The site on this HIRAN domain-containing protein from Novosphingobium mixes aliphatic and aromatic side chains with arginines, histidines and exposed backbone. A binder has to cover the greasy surface while leaving the polar groups either paired or in water.

Target sequence: MPVILDRATRPGAAPINADLLPVPGGETRFLFLHGKGEFRHEIVRTSHYQPELKAIAGNGDALRRKHECIATLDLDEDHTNSRGDVTVTIDEVVIGYCPRTLTTQFREWLKRWHLSHAMVKCSAVIVTVVDRSGGNGPNYRVKIDIELPFRMTVE

Starting design, a helical minibinder of 67 residues: SREEALKMKKELIEIARVFLSFSPEELAELDRALQEAIDAGATFEQLFELLLEHVDMVFERRARRAQ

In silico complex, binder last:
């Protein structure tokens, strides 16, 4: 299977949520990293961003436990990020970081392709978890849908 | 298939144009290299490696000119 695909979705690839695609006539182009709809990568340190996640996901149907959205991945150039973490942003708000294994592969991919300045996006889901043992209200977790090796399109 | 390879070439060219700022001359070089490989029956993996080699070559040329 080729690791790079055109915009047309091939069998086995999860569709991009059309509500989140750029409006025609917009100027921003980005690389979209595709997955297979499995959402297998859990975003870490989301415990620090619960108010933000509530603001993004908590306004919908009270019975809905999954909020589909588009995430932006950025190699954090902040001087405090000595390990080269990859930040995950939804609605322009940081809500966590990629897990270590995905971070390592994303950094190597950006370097190899000379793409360190490209805007990179992927499909994400915010999952609302109500845990009876917690008692503190809903807990929000984030997963993203990226297959490896990376499969990308220009959008 | 050949049709799929041609689609892949178009996507690779677009990435180079949009995100790597390849000049028209650099894009033409890449197109020729990829087309020759396609015509010679290259696999998708071979096309991918050829792209990466070509990108490295272009960026090395840019680095030398900046000295």
């Amino acid at each position: 299977m080729p690791v790079i695909l055109d915009r047309a979705t091939r069998p086995g690839a999860a569709p991009i949520n059309a509500d989140l695609l750029p409006v025609p006539g917009g100027e921003t182009r980005f690389l979209f990293l595709h997955g297979k709809g499995e959402f297998r990568h859990e975003i870490v340190r989301t415990s620090h961003y619960q108010p933000e996640l509530k603001a993004i996901a908590g306004n919908g149907d009270a019975l809905r436990r999954k909020h589909e959205c588009i995430a932006t991945l950025d190699l954090d150039e902040d001087h405090t990020n000595s390990r080269g973490d990859v930040t995950v942003t939804i609605d322009e708000v940081v809500i966590g970081y990629c897990p270590r294994t995905l971070t390592t592969q994303f950094r190597e991919w950006l370097k190899r392709w000379h793409l360190s300045h490209a805007m990179v996006k992927c499909s994400a889901v915010i999952v609302t978890v109500v845990d009876r043992s917690g008692g503190n209200g809903p807990n929000y977790r984030v997963k993203i849908d990226i297959e490896l090796p990376f499969r990308m399109t220009v959008e | 298939s050949r049709e799929e390879a041609l689609k892949m070439k178009k996507e690779l060219i677009e990435i180079a144009r949009v995100f790597l700022s390849f000049s028209p001359e650099e894009l033409a070089e890449l197109d020729r290299a990829l087309q020759e490989a396609i015509d010679a029956g290259a696999t998708f993996e071979q096309l991918f490696e050829l792209l990466l080699e070509h990108v490295d070559m272009v960026f090395e040329r840019r680095a030398r000119r900046a000295q």

All structures and binding changes here are computed predictions, not observations. At the start, binder helix 1 lays I15, V18, F19 and L20 across a patch that includes target R29, L31, L115 and V154, while helix 3 runs past target R112, W113 and H114. Each step mutates the incumbent, the best design so far, and is judged against it.

## Step 1: E11→R and F59→L

Combining E11→R in helix 1 with F59→L in helix 3 is computed to be unfavorable. Binder E11 hydrogen-bonds to the backbone of target V154, and F59 rests on target H114. The variant cannot be placed reliably, and either mutation could be responsible.

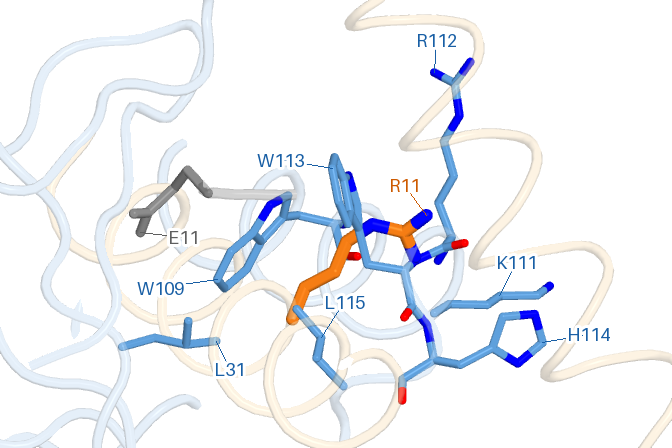
E11→R overlaid on the earlier pose, with the old side chain gray, the new one orange, and target residues including R112, W113 and H114 blue. Dashes in these pictures mark polar contacts in a single prediction; a bond that most other predictions lack is treated as absent in the text.

## Step 2: V55→Q

V55→Q, in helix 3, is inferior by the score. The valine sits against target H114, and a longer, polar side chain may fit that ring poorly, although there is no trustworthy pose to check.

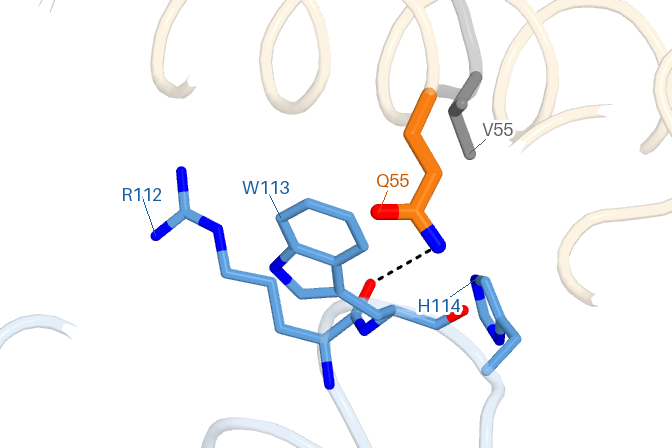
V55→Q with target R112, W113 and H114.

## Step 3: L51→D

With L51→D in helix 3, the modelled interface improves, and the variant becomes the incumbent. Aspartate lies against target W113 as leucine did, while binder E49 loses its salt bridge to target R112. These contacts do not explain the gain.

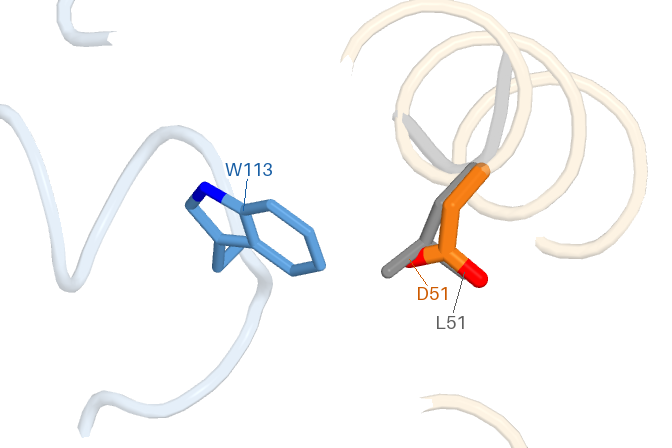
L51→D and target W113, with the old binder overlaid on the new pose.

## Step 4: E11→T

E11→T is computed to be about neutral and is not kept. In this incumbent, the glutamate rests on target T153. Threonine instead meets target L5 and hydrogen-bonds to target D6, apparently an even trade.

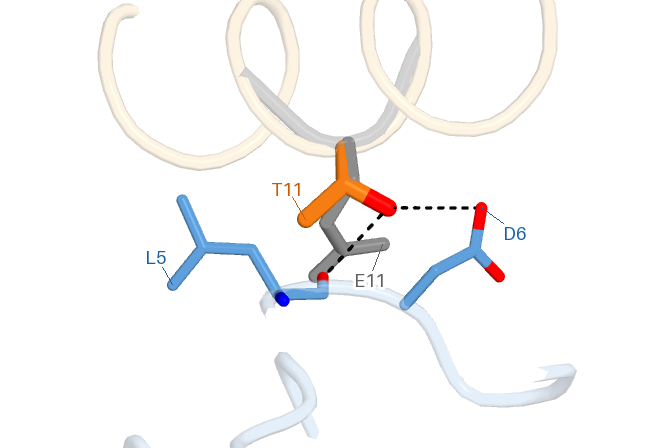
E11→T with target L5 and D6, in the new pose.

## Step 5: F48→D

The modelled interface deteriorates with F48→D in helix 3. The phenyl ring lies against target L5 and W113, whereas aspartate only grazes W113. Nonpolar contact seems to be given up with nothing in return.

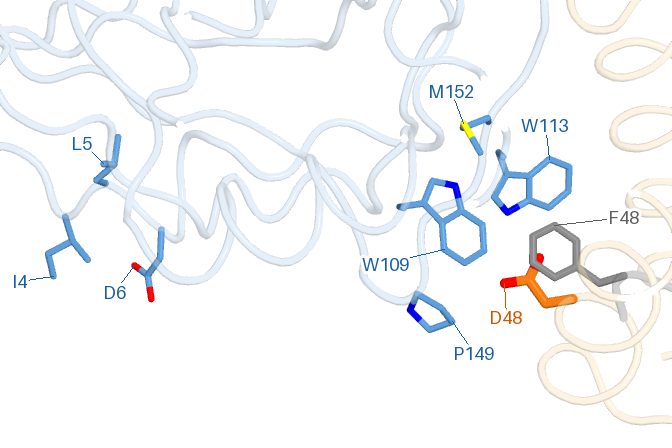
F48→D among target residues including L5, W109 and W113.

## Step 6: F48→Q

F48→Q scores about level with the incumbent, which stays. The binder shifts, taking glutamine to target P149 and F150. Binder E4 gains a salt bridge to target R151, and F44 reaches target P149 and R151, but binder D56 and F59 leave target H114. The ring at 48 thus appears dispensable when other contacts compensate.

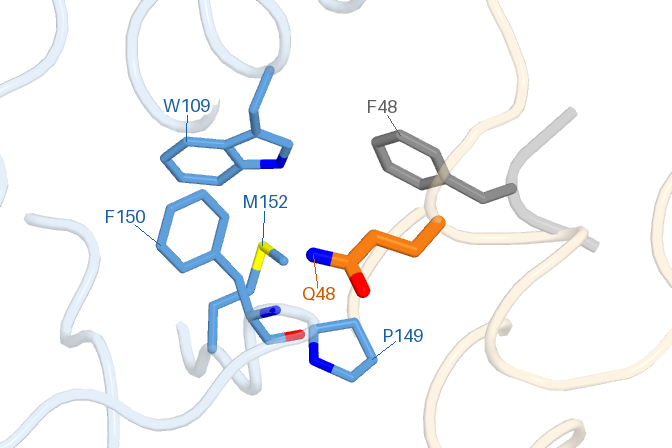
F48→Q with target W109, P149, F150 and M152, in the new pose.

## Step 7: F19→M and L52→D

Together, F19→M and L52→D are far inferior by the score, and no dependable pose emerges. Binder F19 nestles among target R29, F30, L31, L115, A118 and V154, while L52 covers target R112 and W113. Losing so well enclosed a ring is plausibly costly, but its effect cannot be separated from that of the new charge.

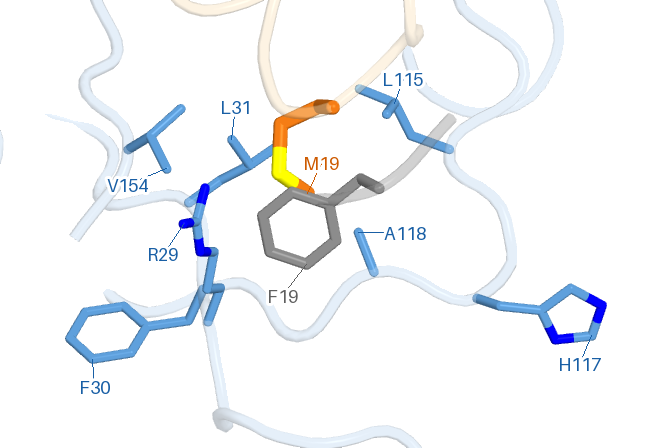
F19→M with target R29, F30, L31, L115, H117, A118 and V154.

## Step 8: F48→S and L52→P

The helix 3 pair F48→S and L52→P is computed to be favorable, and both are carried forward. In a shifted pose, S48 hydrogen-bonds through its backbone to target W109 and also bonds to the backbone of target F150. Proline only brushes target R112. Binder E4 pairs with target R151, L12 meets target W109 and F44 meets target P149, while binder E14 and D56 lose their bonds to target R29 and H114, respectively. Proline usually strains a helix, so the benefit may lie in the reseating, though neither mutation can take sole credit.

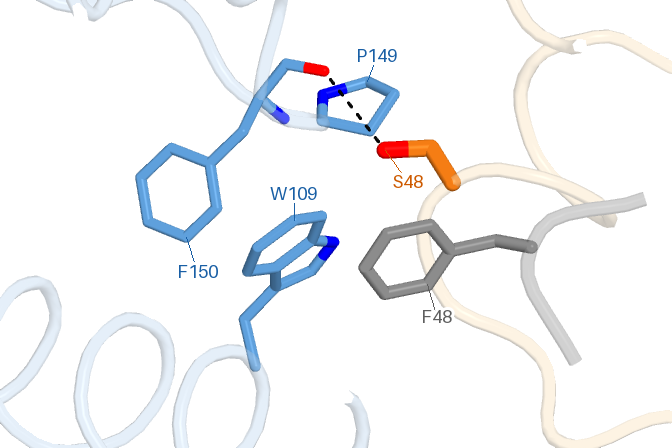
F48→S with target W109, P149 and F150, in the new pose.

## Step 9: K7→R

K7→R, in helix 1, leaves the score essentially unchanged. Lysine has no consistent partner, while arginine reaches target P11. That contact seems to add little, and lysine stays.

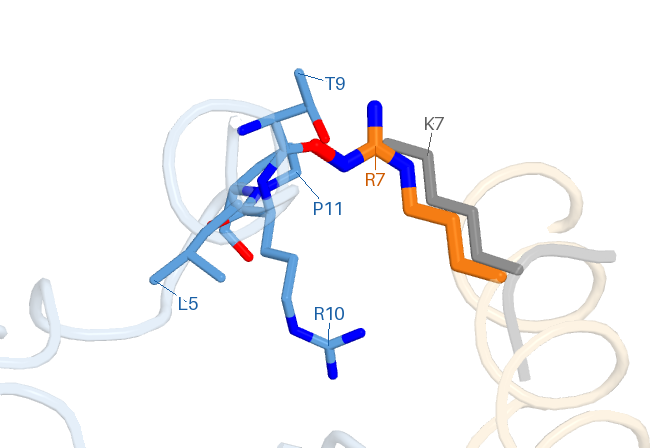
K7→R with target L5, T9, R10 and P11.

## Step 10: D56→E

The modelled interface holds steady with D56→E in helix 3, which is not adopted. Aspartate forms a salt bridge with target R112, but the longer glutamate finds no lasting contact. Binder L50 now meets target W113, perhaps offsetting the loss.

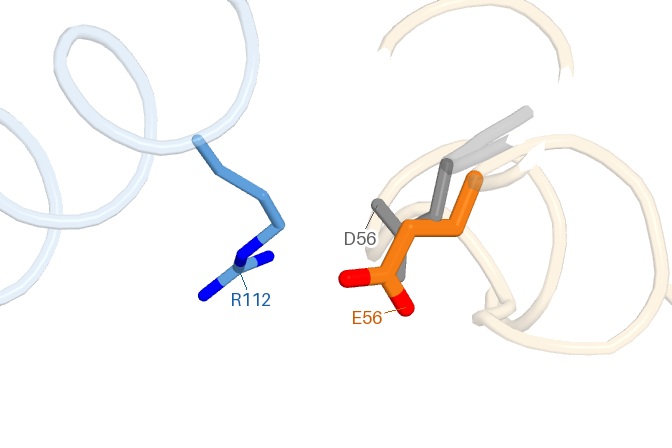
D56→E with target R112.

## Step 11: K7→R and E11→T

Made together, K7→R and E11→T are computed to be roughly neutral, so the incumbent stands. Arginine touches target P11 but approaches the like charge of target R10. Threonine contacts target M152 in place of T153. Each was also neutral alone, the threonine in an earlier incumbent.

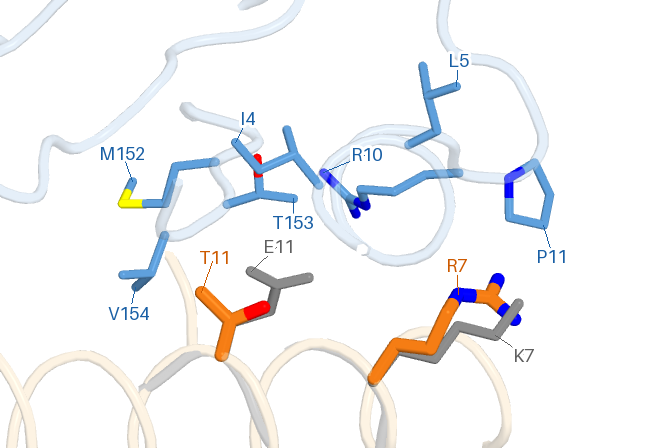
K7→R and E11→T with target residues including R10, P11, M152 and T153.

## Step 12: L12→M

L12→M, in helix 1, makes no clear difference to the score and is set aside. Leucine spans target W109 and W113, whereas methionine keeps only W113. A flexible hydrophobic side chain appears to be an adequate substitute.

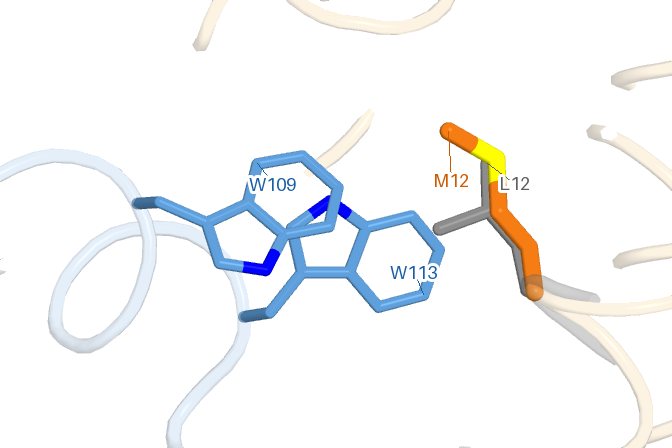
L12→M with target W109 and W113.

## Step 13: E11→L

With E11→L, the modelled interface deteriorates sharply. Leucine touches target W113 and M152 as well as T153, but the binder adopts a different pose. A greasy side chain here may encourage a poorer overall arrangement despite its extra neighbors.

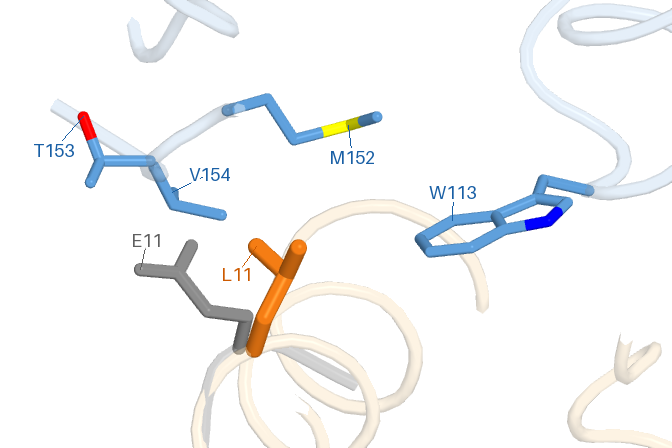
E11→L with target W113, M152, T153 and V154, in the new pose.

## Step 14: E49→F

E49→F, in helix 3, roughly ties by the score and is not retained. The ring keeps glutamate's contact with target P149 and adds target Q105, suggesting that this position has room for bulk but little use for it.

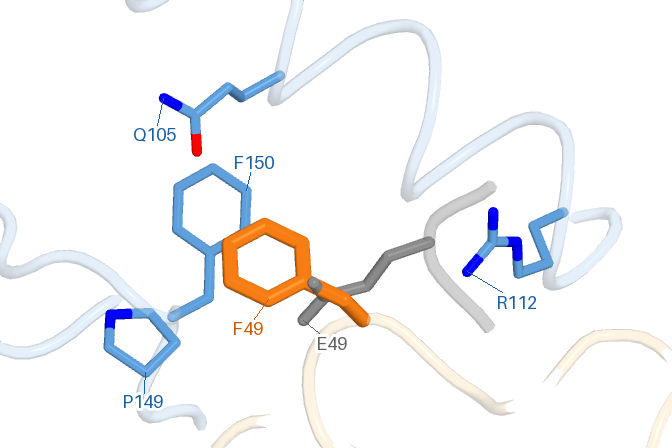
E49→F with target Q105, R112, P149 and F150.

## Step 15: L20→W

L20→W, in helix 1, is computed to be unfavorable. Leucine fits against target H114 and L115. Tryptophan instead lies on target W113 and bonds to its backbone, and the binder shifts, drawing its L12 and S48 away from target W109. The indole is probably too large for the leucine's place.

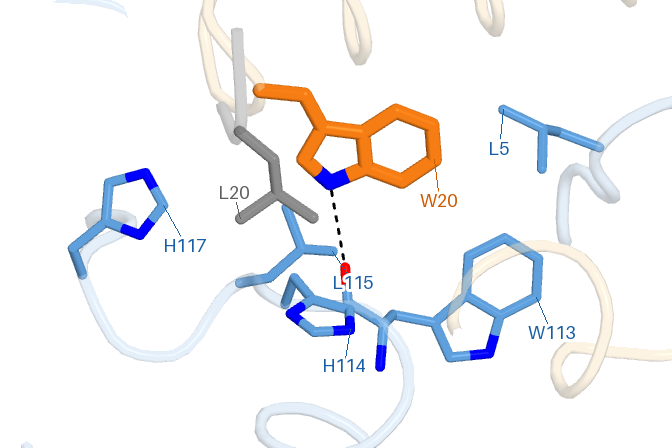
L20→W with target residues including W113, H114 and L115.

## Step 16: E11→M

By the score, E11→M is inferior. Methionine contacts target M152 rather than T153, while binder I15 loses target V154 and binder E49 loses target P149. As with leucine, a nonpolar side chain seems ill suited beside this target strand.

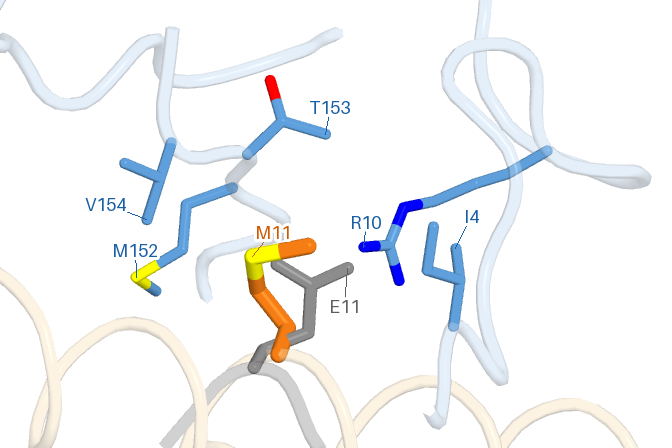
E11→M with target I4, R10, M152, T153 and V154.

## Step 17: D51→F

The modelled interface improves greatly with D51→F, giving a new incumbent. By now the aspartate is salt-bridged to target R112, and phenylalanine exchanges that for contact with target W113. The pose shifts, restoring the bond from binder E11 to the backbone of target V154 and the salt bridge from binder E14 to target R29, though binder E4 loses target R151. Aromatic packing and a better seated helix 1 plausibly account for the gain. Hydrophobicity alone would not, since aspartate outranked leucine in the starting background.

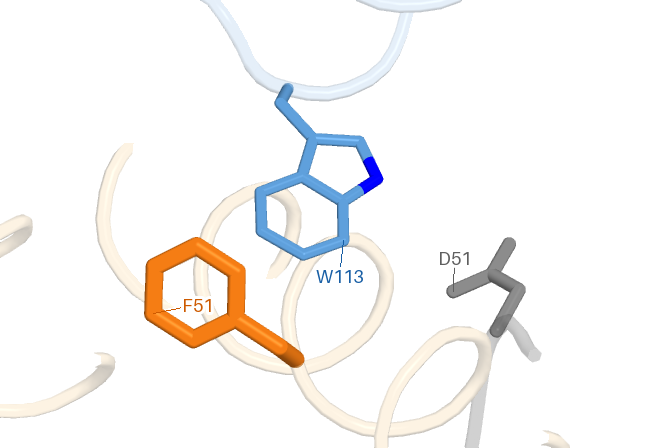
D51→F and target W113, with the old binder overlaid on the new pose.

## Step 18: E11→L and F51→S

E11→L with F51→S is computed to be strongly unfavorable. The leucine side chain cannot hydrogen-bond to target V154 and only skims that strand, while serine still meets target W113 but offers much less surface. The binder shifts, and its I15 leaves target M152 and V154. E11→L was already very costly alone, so the serine's share is unknown.

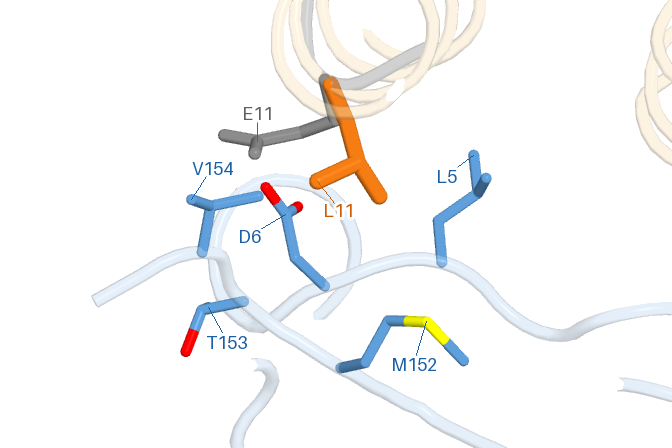
E11→L with target L5, D6, M152, T153 and V154, in the new pose.

## What this target wants

The best design overall comes from step 17. It differs from the start by F48→S, L51→F and L52→P, is far superior to it by the score, and has a confidently predicted interface.

Final design: SREEALKMKKELIEIARVFLSFSPEELAELDRALQEAIDAGATFEQLSELFPEHVDMVFERRARRAQ

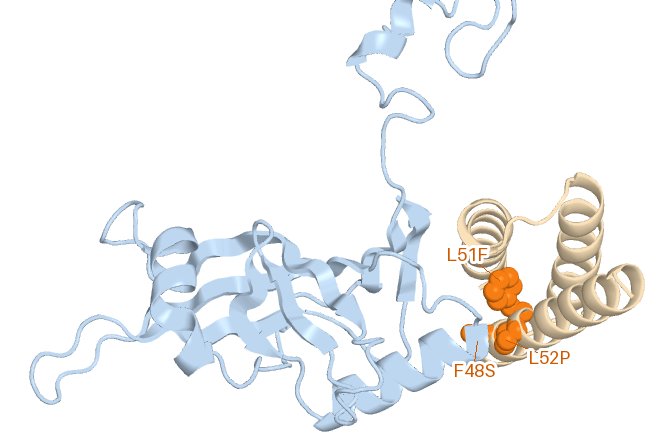
The final complex, with the target pale blue, the binder pale orange and side chains that differ from the start as orange spheres.

The predictions favor a hydrophobic face on binder helix 1, with I15 and an aromatic F19 against target L31, L115 and V154, and a leucine-sized residue at 20. Polar residues flank that face, E11 bonding to the backbone of target V154 and E14 pairing with target R29. On helix 3, they favor phenylalanine at 51 against target W113, in the company of S48 and P52, which were introduced only as a pair. Binder V55, D56 and F59 gather around target H114.

Binder positions 7, 12, 49 and 56 tolerate the mutations tried without predicted gain, as does 11 with threonine. The predictions disfavor leucine or methionine at 11, tryptophan at 20, aspartate at 48, glutamine at 55, and the pairs E11→R with F59→L and F19→M with L52→D. Because single mutations can reseat the whole binder, each preference is safest in the background where it was computed.